The starting design was a 64-residue minibinder, with a helix followed by three strands, modelled against a Brix domain-containing protein. All structures and binding outcomes here are computational predictions, and none was measured.

Target sequence: MEINALPLKLTQEDAVDIAKKGRGSFLSKLLLMKKDAHEVRLHYIEFKLVTIEIRYNKSGFRKSNKHDKTHIIKILINGSTGSGSVVNDVPKVIKVKNINRDIVQYSDKDESRVRGKANKMAMRITHRFMGGVPDIKIINIESFFRPYWVVFFGEVKANNRVSYMPVEADGFVINRGF

Starting design: MTEEERKKLRKKARKVAKELKKEFKDNGSDVKILMVIFIKIDGKPRLVMQYKLPGSDEPNSILL

Here is the predicted structure of the unmutated complex.
Amino acid sequence: MEINALPLKLTQEDAVDIAKKGRGSFLSKLLLMKKDAHEVRLHYIEFKLVTIEIRYNKSGFRKSNKHDKTHIIKILINGSTGSGSVVNDVPKVIKVKNINRDIVQYSDKDESRVRGKANKMAMRITHRFMGGVPDIKIINIESFFRPYWVVFFGEVKANNRVSYMPVEADGFVINRGF
Amino acid sequence: MTEEERKKLRKKARKVAKELKKEFKDNGSDVKILMVIFIKIDGKPRLVMQYKLPGSDEPNSILL
């Protein structure tokens, strides 16, 4: 199948190195550093990019030629979790061909849930920096996939405790919380 | 993986996330679900979930 995705930028080896560094507390690091990466798998996860226009009307004591400020913010929503992040500089989306459906995961969130999350975040951002009620308008919703290397440590079998680390394979780092 | 198997995994993911949040909320903690991935292991549909406890820089990962 063919999908719209961010470019695959990291190698499997890059992802293993990141996964080793990103693992755990001191005890988890000690226990897991003896295990080699057993397997690395590619997965594509759907995200929703919401573009929001925010307009402020300065209530005011003083007139200015800058009274009607318009700001654009972009909120990227993880389709698998529903979590959102404010983003800038989103990489160019490309067409990726010959992808197996089994590694493609569509969003679990419908448009209503995506819009609701985006509006809630935009209101919180605006309230934090500006008093009053701004005009918030969703002007675009874009869908694309992000590539992930899922790094498994140890043998991947039933009844085994499996340690794994999903690593963004597109080099687009939003938050440090992986 | 079939669409019925994906539907089952989505239901399981929601259930487990709810149970995690309830367990740690009762202890005064909020859990953040960072990633959910549907994957085949030994030909079987499985669920990989990553989550984070508040105050920890360290994510936890489970296979279901």

The binder's first strand ran along the target, making backbone hydrogen bonds to target S80, Q105 and R41. From it, binder M35, I37 and I39 reached a largely hydrophobic surface that included target H43, I45, Y148 and V150. The other strands met target Y164 and P166, while the helix formed salt bridges with target R101, D102 and D108. This design was the first template, the running best against which a mutant was compared.

## Mutant 1: Positions 50, 58 and 61

Q50V+E58T+S61I underperformed badly in silico. In the template, binder Q50 and S61 both hydrogen-bonded with target Y164, and binder E58 with the backbone of target G24. The mutant had no reliable pose. Isoleucine cannot supply serine's hydroxyl bond, which may have mattered, but the simultaneous changes leave the cause open.

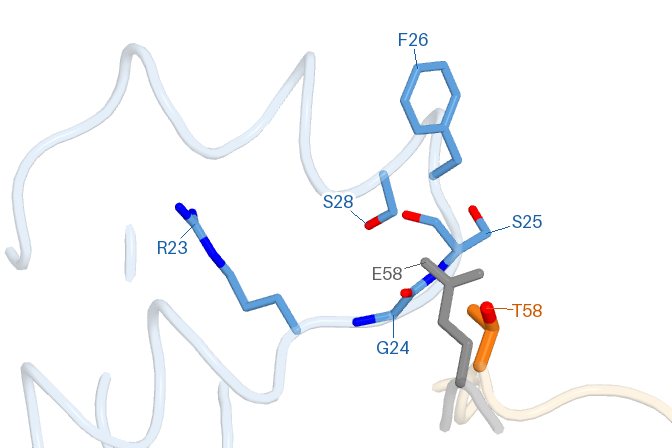
E58T beside target R23, G24, S25 and F26, with the old side chain gray, the new one orange and target residues blue. Dashes in these pictures mark polar contacts in a single prediction; a bond that most other predictions lack is treated as absent in the text.

## Mutant 2: Positions 35 and 36

M35N+V36Y was predicted to boost binding and became the template. Binder M35 had rested against target I45, F47, Y148 and P166. The shorter asparagine still touched Y148 and added hydrogen bonds to it and to target N78. Binder Y36 kept the backbone bonds to target S80 and Q105 while laying its ring against S80 and T81.

Nearby, binder I37 gained contact with target P166. The amide at 35 plausibly suited the polar rim of this hydrophobic patch, although the gain belongs to the pair.

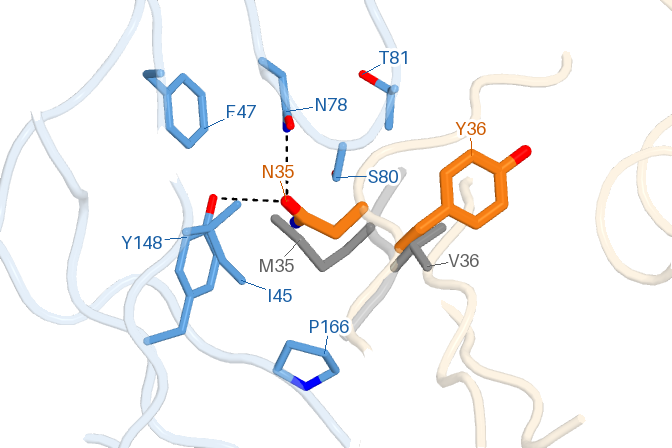
M35N+V36Y among target I45, N78, S80, T81 and Y148.

## Mutant 3: Positions 58 and 63

E58L+L63E came out far behind in the prediction. Binder E58 had been lying against target G22, and binder L63 against target Y164. No dependable pose emerged for the mutant. Putting a charge beside an aromatic ring and a hydrophobic group beside a polar loop could each have been costly.

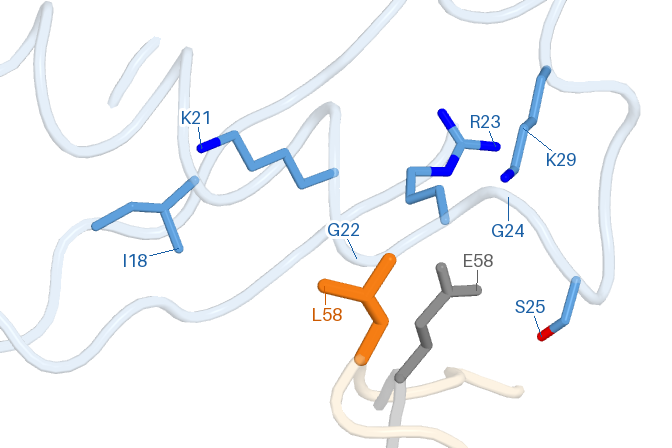
E58L laid onto the earlier pose, near target K21, G22, R23 and G24.

## Mutant 4: Positions 32 and 39

K32M+I39V was predicted to be tolerated, with no real gain, so the template stayed. Binder K32 had no consistent partner, and methionine only grazed target R176. Shortening binder I39 to valine preserved contact with target H43 but gave up target R41, suggesting some latitude in size here.

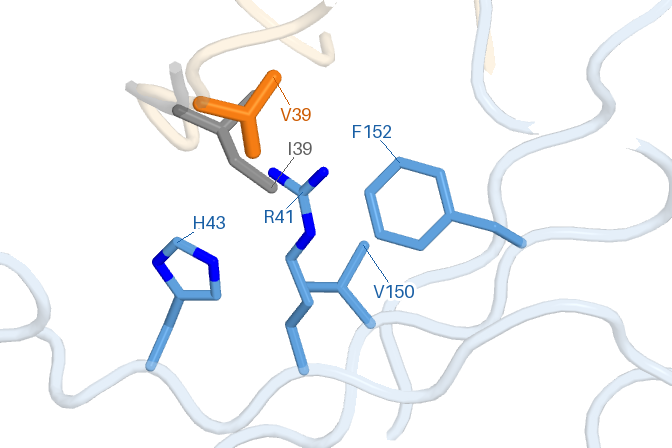
I39V with target R41, H43, V150 and F152.

## Mutant 5: Positions 58 and 63 again

E58K+L63Y was far inferior by the score. It reversed the charge of the binder residue next to target G22 and enlarged the one on target Y164, and the complex could not be modelled with confidence. The target has lysine and arginine around G22, which might disfavor another positive charge, but the tyrosine could also have been responsible.

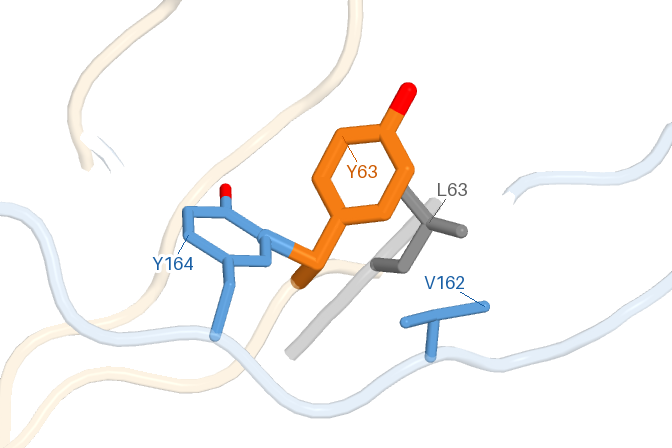
L63Y next to target V162 and Y164.

## Mutant 6: Positions 61 and 63

S61F+L63F was predicted to diminish binding. Binder S61 had hydrogen-bonded to the backbone of target Y164, with binder L63 against that residue's ring. In a changed pose, F61 touched target T81, Y164 and P166, and F63 touched target F152, V162 and Y164. Both also made backbone hydrogen bonds. These extra contacts do not explain the decline, and they show that a busier interface need not fare better.

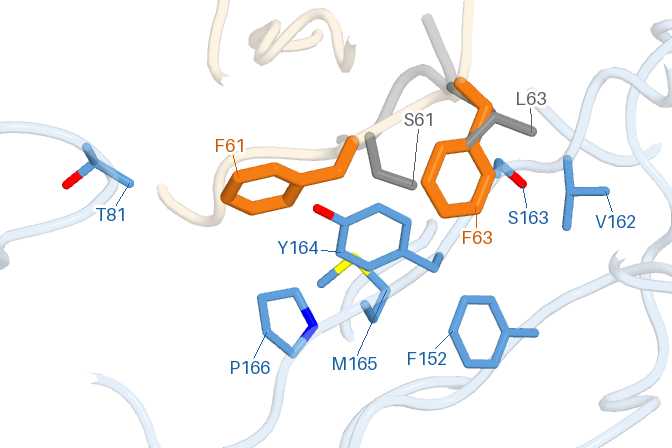
S61F+L63F with target T81, F152, V162, Y164 and P166.

## Mutant 7: Positions 34 and 35

L34I+N35R came out level in the prediction and was not kept. Binder L34's backbone bond to target N78 disappeared, as did binder N35's bonds to target N78 and Y148. The binder sat differently, with R35 against target T81 and hydrogen-bonded to target S83. The long, flexible arginine may have compensated by finding another polar partner.

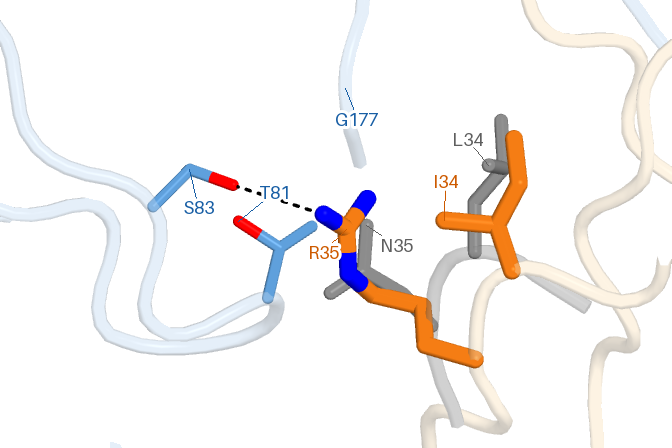
L34I+N35R with the old binder laid onto the new pose, near target T81, S83 and G177.

## Mutant 8: Positions 10 and 61

R10E+S61Y performed about as well as the template in silico and did not replace it. Binder R10 had formed a salt bridge with target D108 and a hydrogen bond to target S80, whereas glutamate found no lasting partner. Binder Y61 traded serine's side-chain bond for a backbone bond to target Y164 and packed against Y164 and P166. The pose changed too, so this says little about the salt bridge's value in the original arrangement.

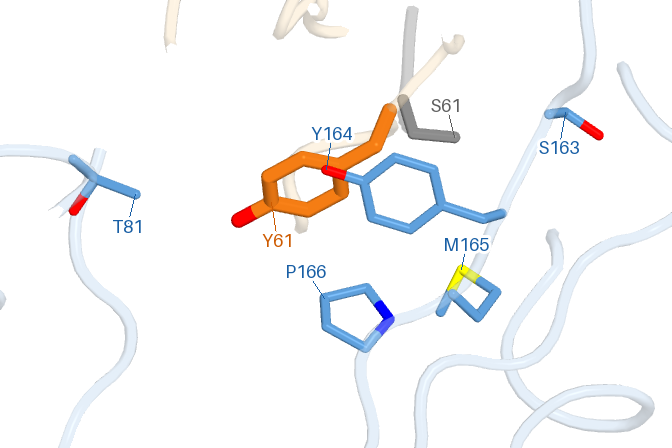
S61Y beside target T81, Y164, M165 and P166.

## Mutant 9: Positions 34, 36 and 60

L34V+Y36M+N60S left predicted binding essentially unchanged, and the template stood. Binder V34 retained the backbone bond to target N78. Binder M36 retained those to target S80 and Q105, though its side chain now packed only on T81. Binder position 60 lost its faint contacts with target S25 and M165, while binder S61 and I62 picked up target R161. Backbone bonds can survive a side-chain swap, which may explain the tolerance.

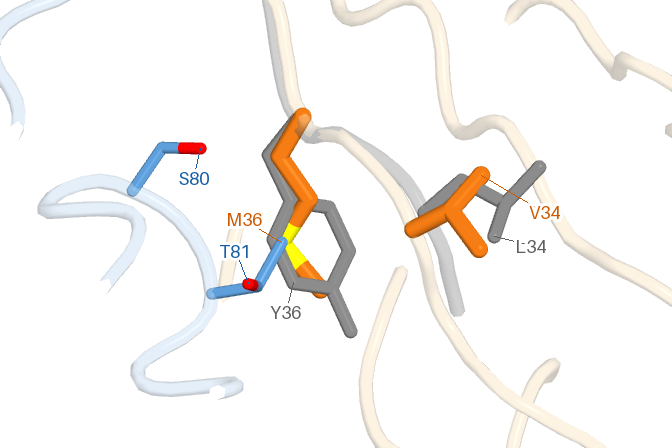
Y36M and L34V, shown with target S80 and T81.

## Mutant 10: Positions 10 and 34

R10A+L34V was predicted to be severely damaging. Alanine removed the binder side chain that had reached target D108 and S80, and no trustworthy pose remained. Yet V34 had been tolerated in mutant 9, and mutant 8 had held its ground without the arginine. The lost salt bridge is therefore an incomplete explanation, and the accompanying mutations probably mattered.

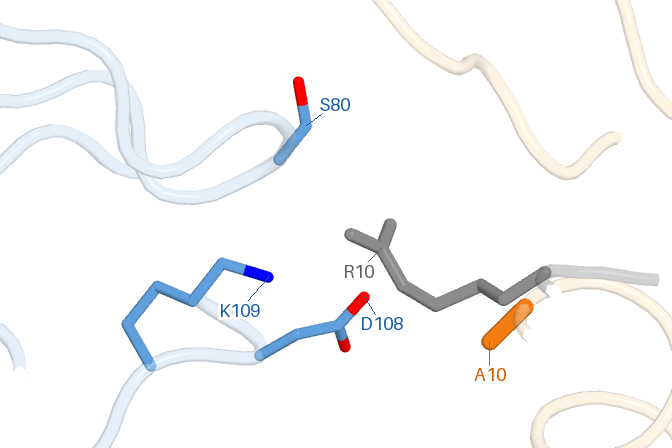
R10A laid onto the earlier pose, near target S80, D108 and K109.

## Mutant 11: Positions 37 and 58

I37Q+E58D underperformed in silico. Binder I37 had nestled among target H43, I45, V150 and P166. In a different pose, glutamine lay against target S80 and T81 instead, and binder D58 lost touch with target G22. A polar amide was probably a poor fit for the hydrophobic patch, although the shortened acid may have contributed.

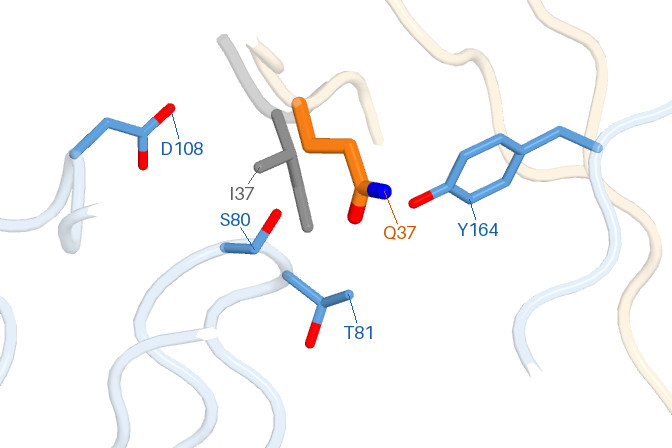
I37Q with the old binder laid onto the new pose, near target S80, T81, D108 and Y164.

## Mutant 12: Positions 56 and 59

S56N+P59S came out ahead in the prediction and was adopted as the template. Binder S56 had lacked a stable contact, and asparagine just brushed target G24. Binder P59 had packed on target G22, while serine lightly touched target G22, R23, G24 and M165. Such faint contacts hardly explain the gain. Replacing proline frees a backbone NH and loosens the chain, which may have helped the two loops fit together.

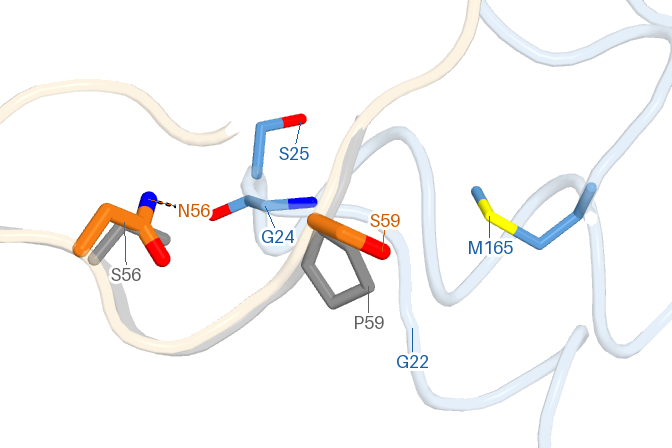
S56N+P59S facing target G22, G24, S25 and M165.

## Mutant 13: Positions 35 and 36 again

N35M+Y36V, which restored the starting residues, was inferior by the score. Binder M35 returned to target I45 and P166 but lost asparagine's hydrogen bond to target N78. Binder V36 kept its backbone bonds but lacked tyrosine's packing on target S80 and T81. Regained helix salt bridges to target D102 and D108 did not make up the difference. This supported mutant 2, again without separating the two positions.

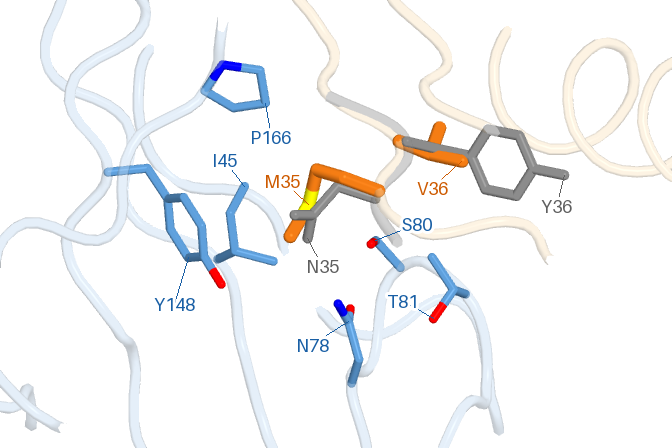
N35M+Y36V among target I45, N78, S80, T81 and Y148.

## Mutant 14: Positions 32, 36 and 61

K32M+Y36L+S61W was predicted to diminish binding sharply, and yielded no credible pose. Binder K32 had been free of steady contacts, and M32 was tolerated in mutant 4. Suspicion thus falls on losing binder Y36's ring beside target S80 and T81, or on putting tryptophan where binder S61 met target Y164 and M165. Neither is a sure cause, since M36 and Y61 had each appeared in a tolerated mutant.

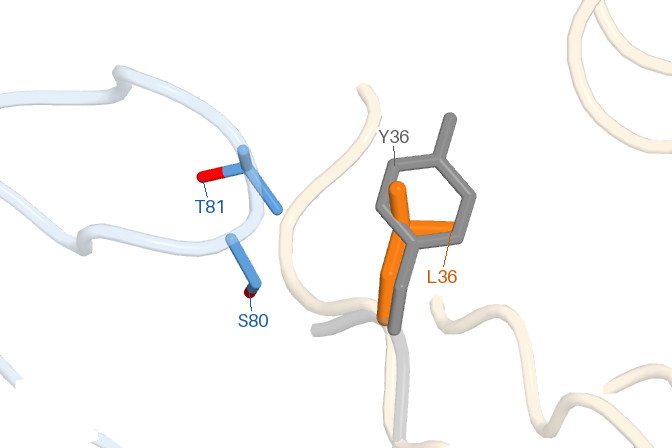
Y36L next to target S80 and T81.

## Mutant 15: Positions 36, 41 and 60

Y36N+I41V+N60D outperformed the template in silico and was carried forward. Binder N36 gave up tyrosine's contact with target T81, but kept the backbone bonds to target S80 and Q105 and added a side-chain hydrogen bond to the S80 backbone. Binder V41 stayed on target Y164, and binder D60, like the asparagine before it, only skimmed target R161 and its surroundings.

Elsewhere, binder N35 regained its bond to target Y148, and binder I62 packed on target R161. The added hydrogen bonds are a plausible source of the gain, but no single mutation can be credited.

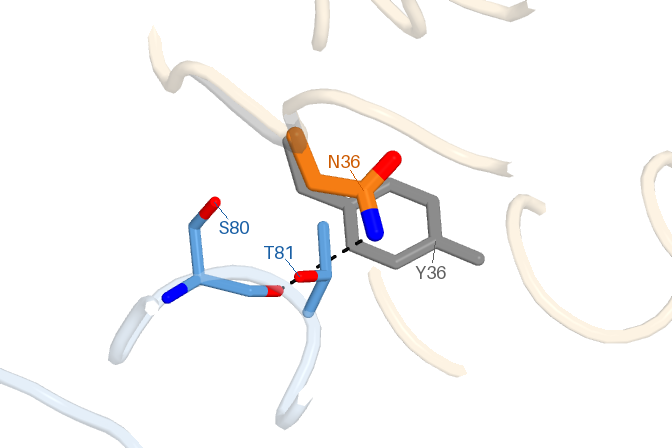
Y36N beside target S80 and T81.

## What the target wants

Mutant 15 was the best design overall, with a confidently modelled interface and far better predicted binding than the start. It differed from the start by M35N+V36N+I41V+S56N+P59S+N60D.

Final design: MTEEERKKLRKKARKVAKELKKEFKDNGSDVKILNNIFIKVDGKPRLVMQYKLPGNDESDSILL

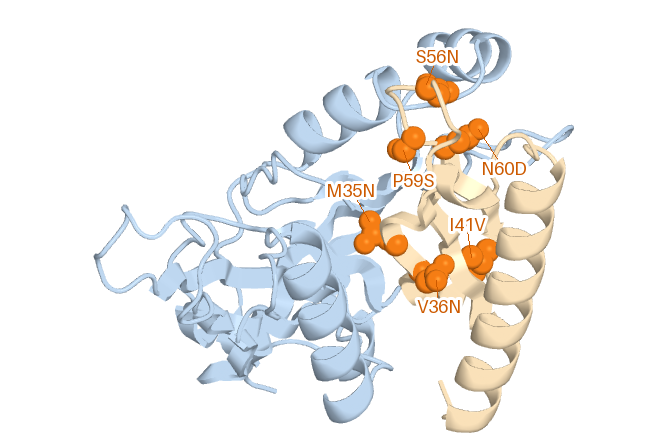
The final complex, with the target pale blue, the binder pale orange and side chains that differ from the start as orange spheres.

The predictions favor a first strand anchored by backbone hydrogen bonds from binder positions 34, 36, 38 and 40 to target N78, S80, Q105 and R41. Along it, they favor asparagines at 35 and 36 to bond with target N78, Y148 and S80, and a hydrophobic residue at 37 for the patch around target I45 and V150. Aliphatic side chains at binder 39, 41, 48 and 63 cover target Y164.

Around that core, the best model used binder R10 to pair with target D108, Q50 to bond with target P166, and S61 to bond with the target backbone at R161 and Y164. Binder E58 and S59 met the target's G22–G24 loop.

The changes to be wary of are replacing E58 or L63, making 37 polar, trimming R10 to alanine and adding bulk at 61, which at best broke even. Each was tried only alongside other mutations, so these are cautions about combinations and do not establish the effect of any one residue.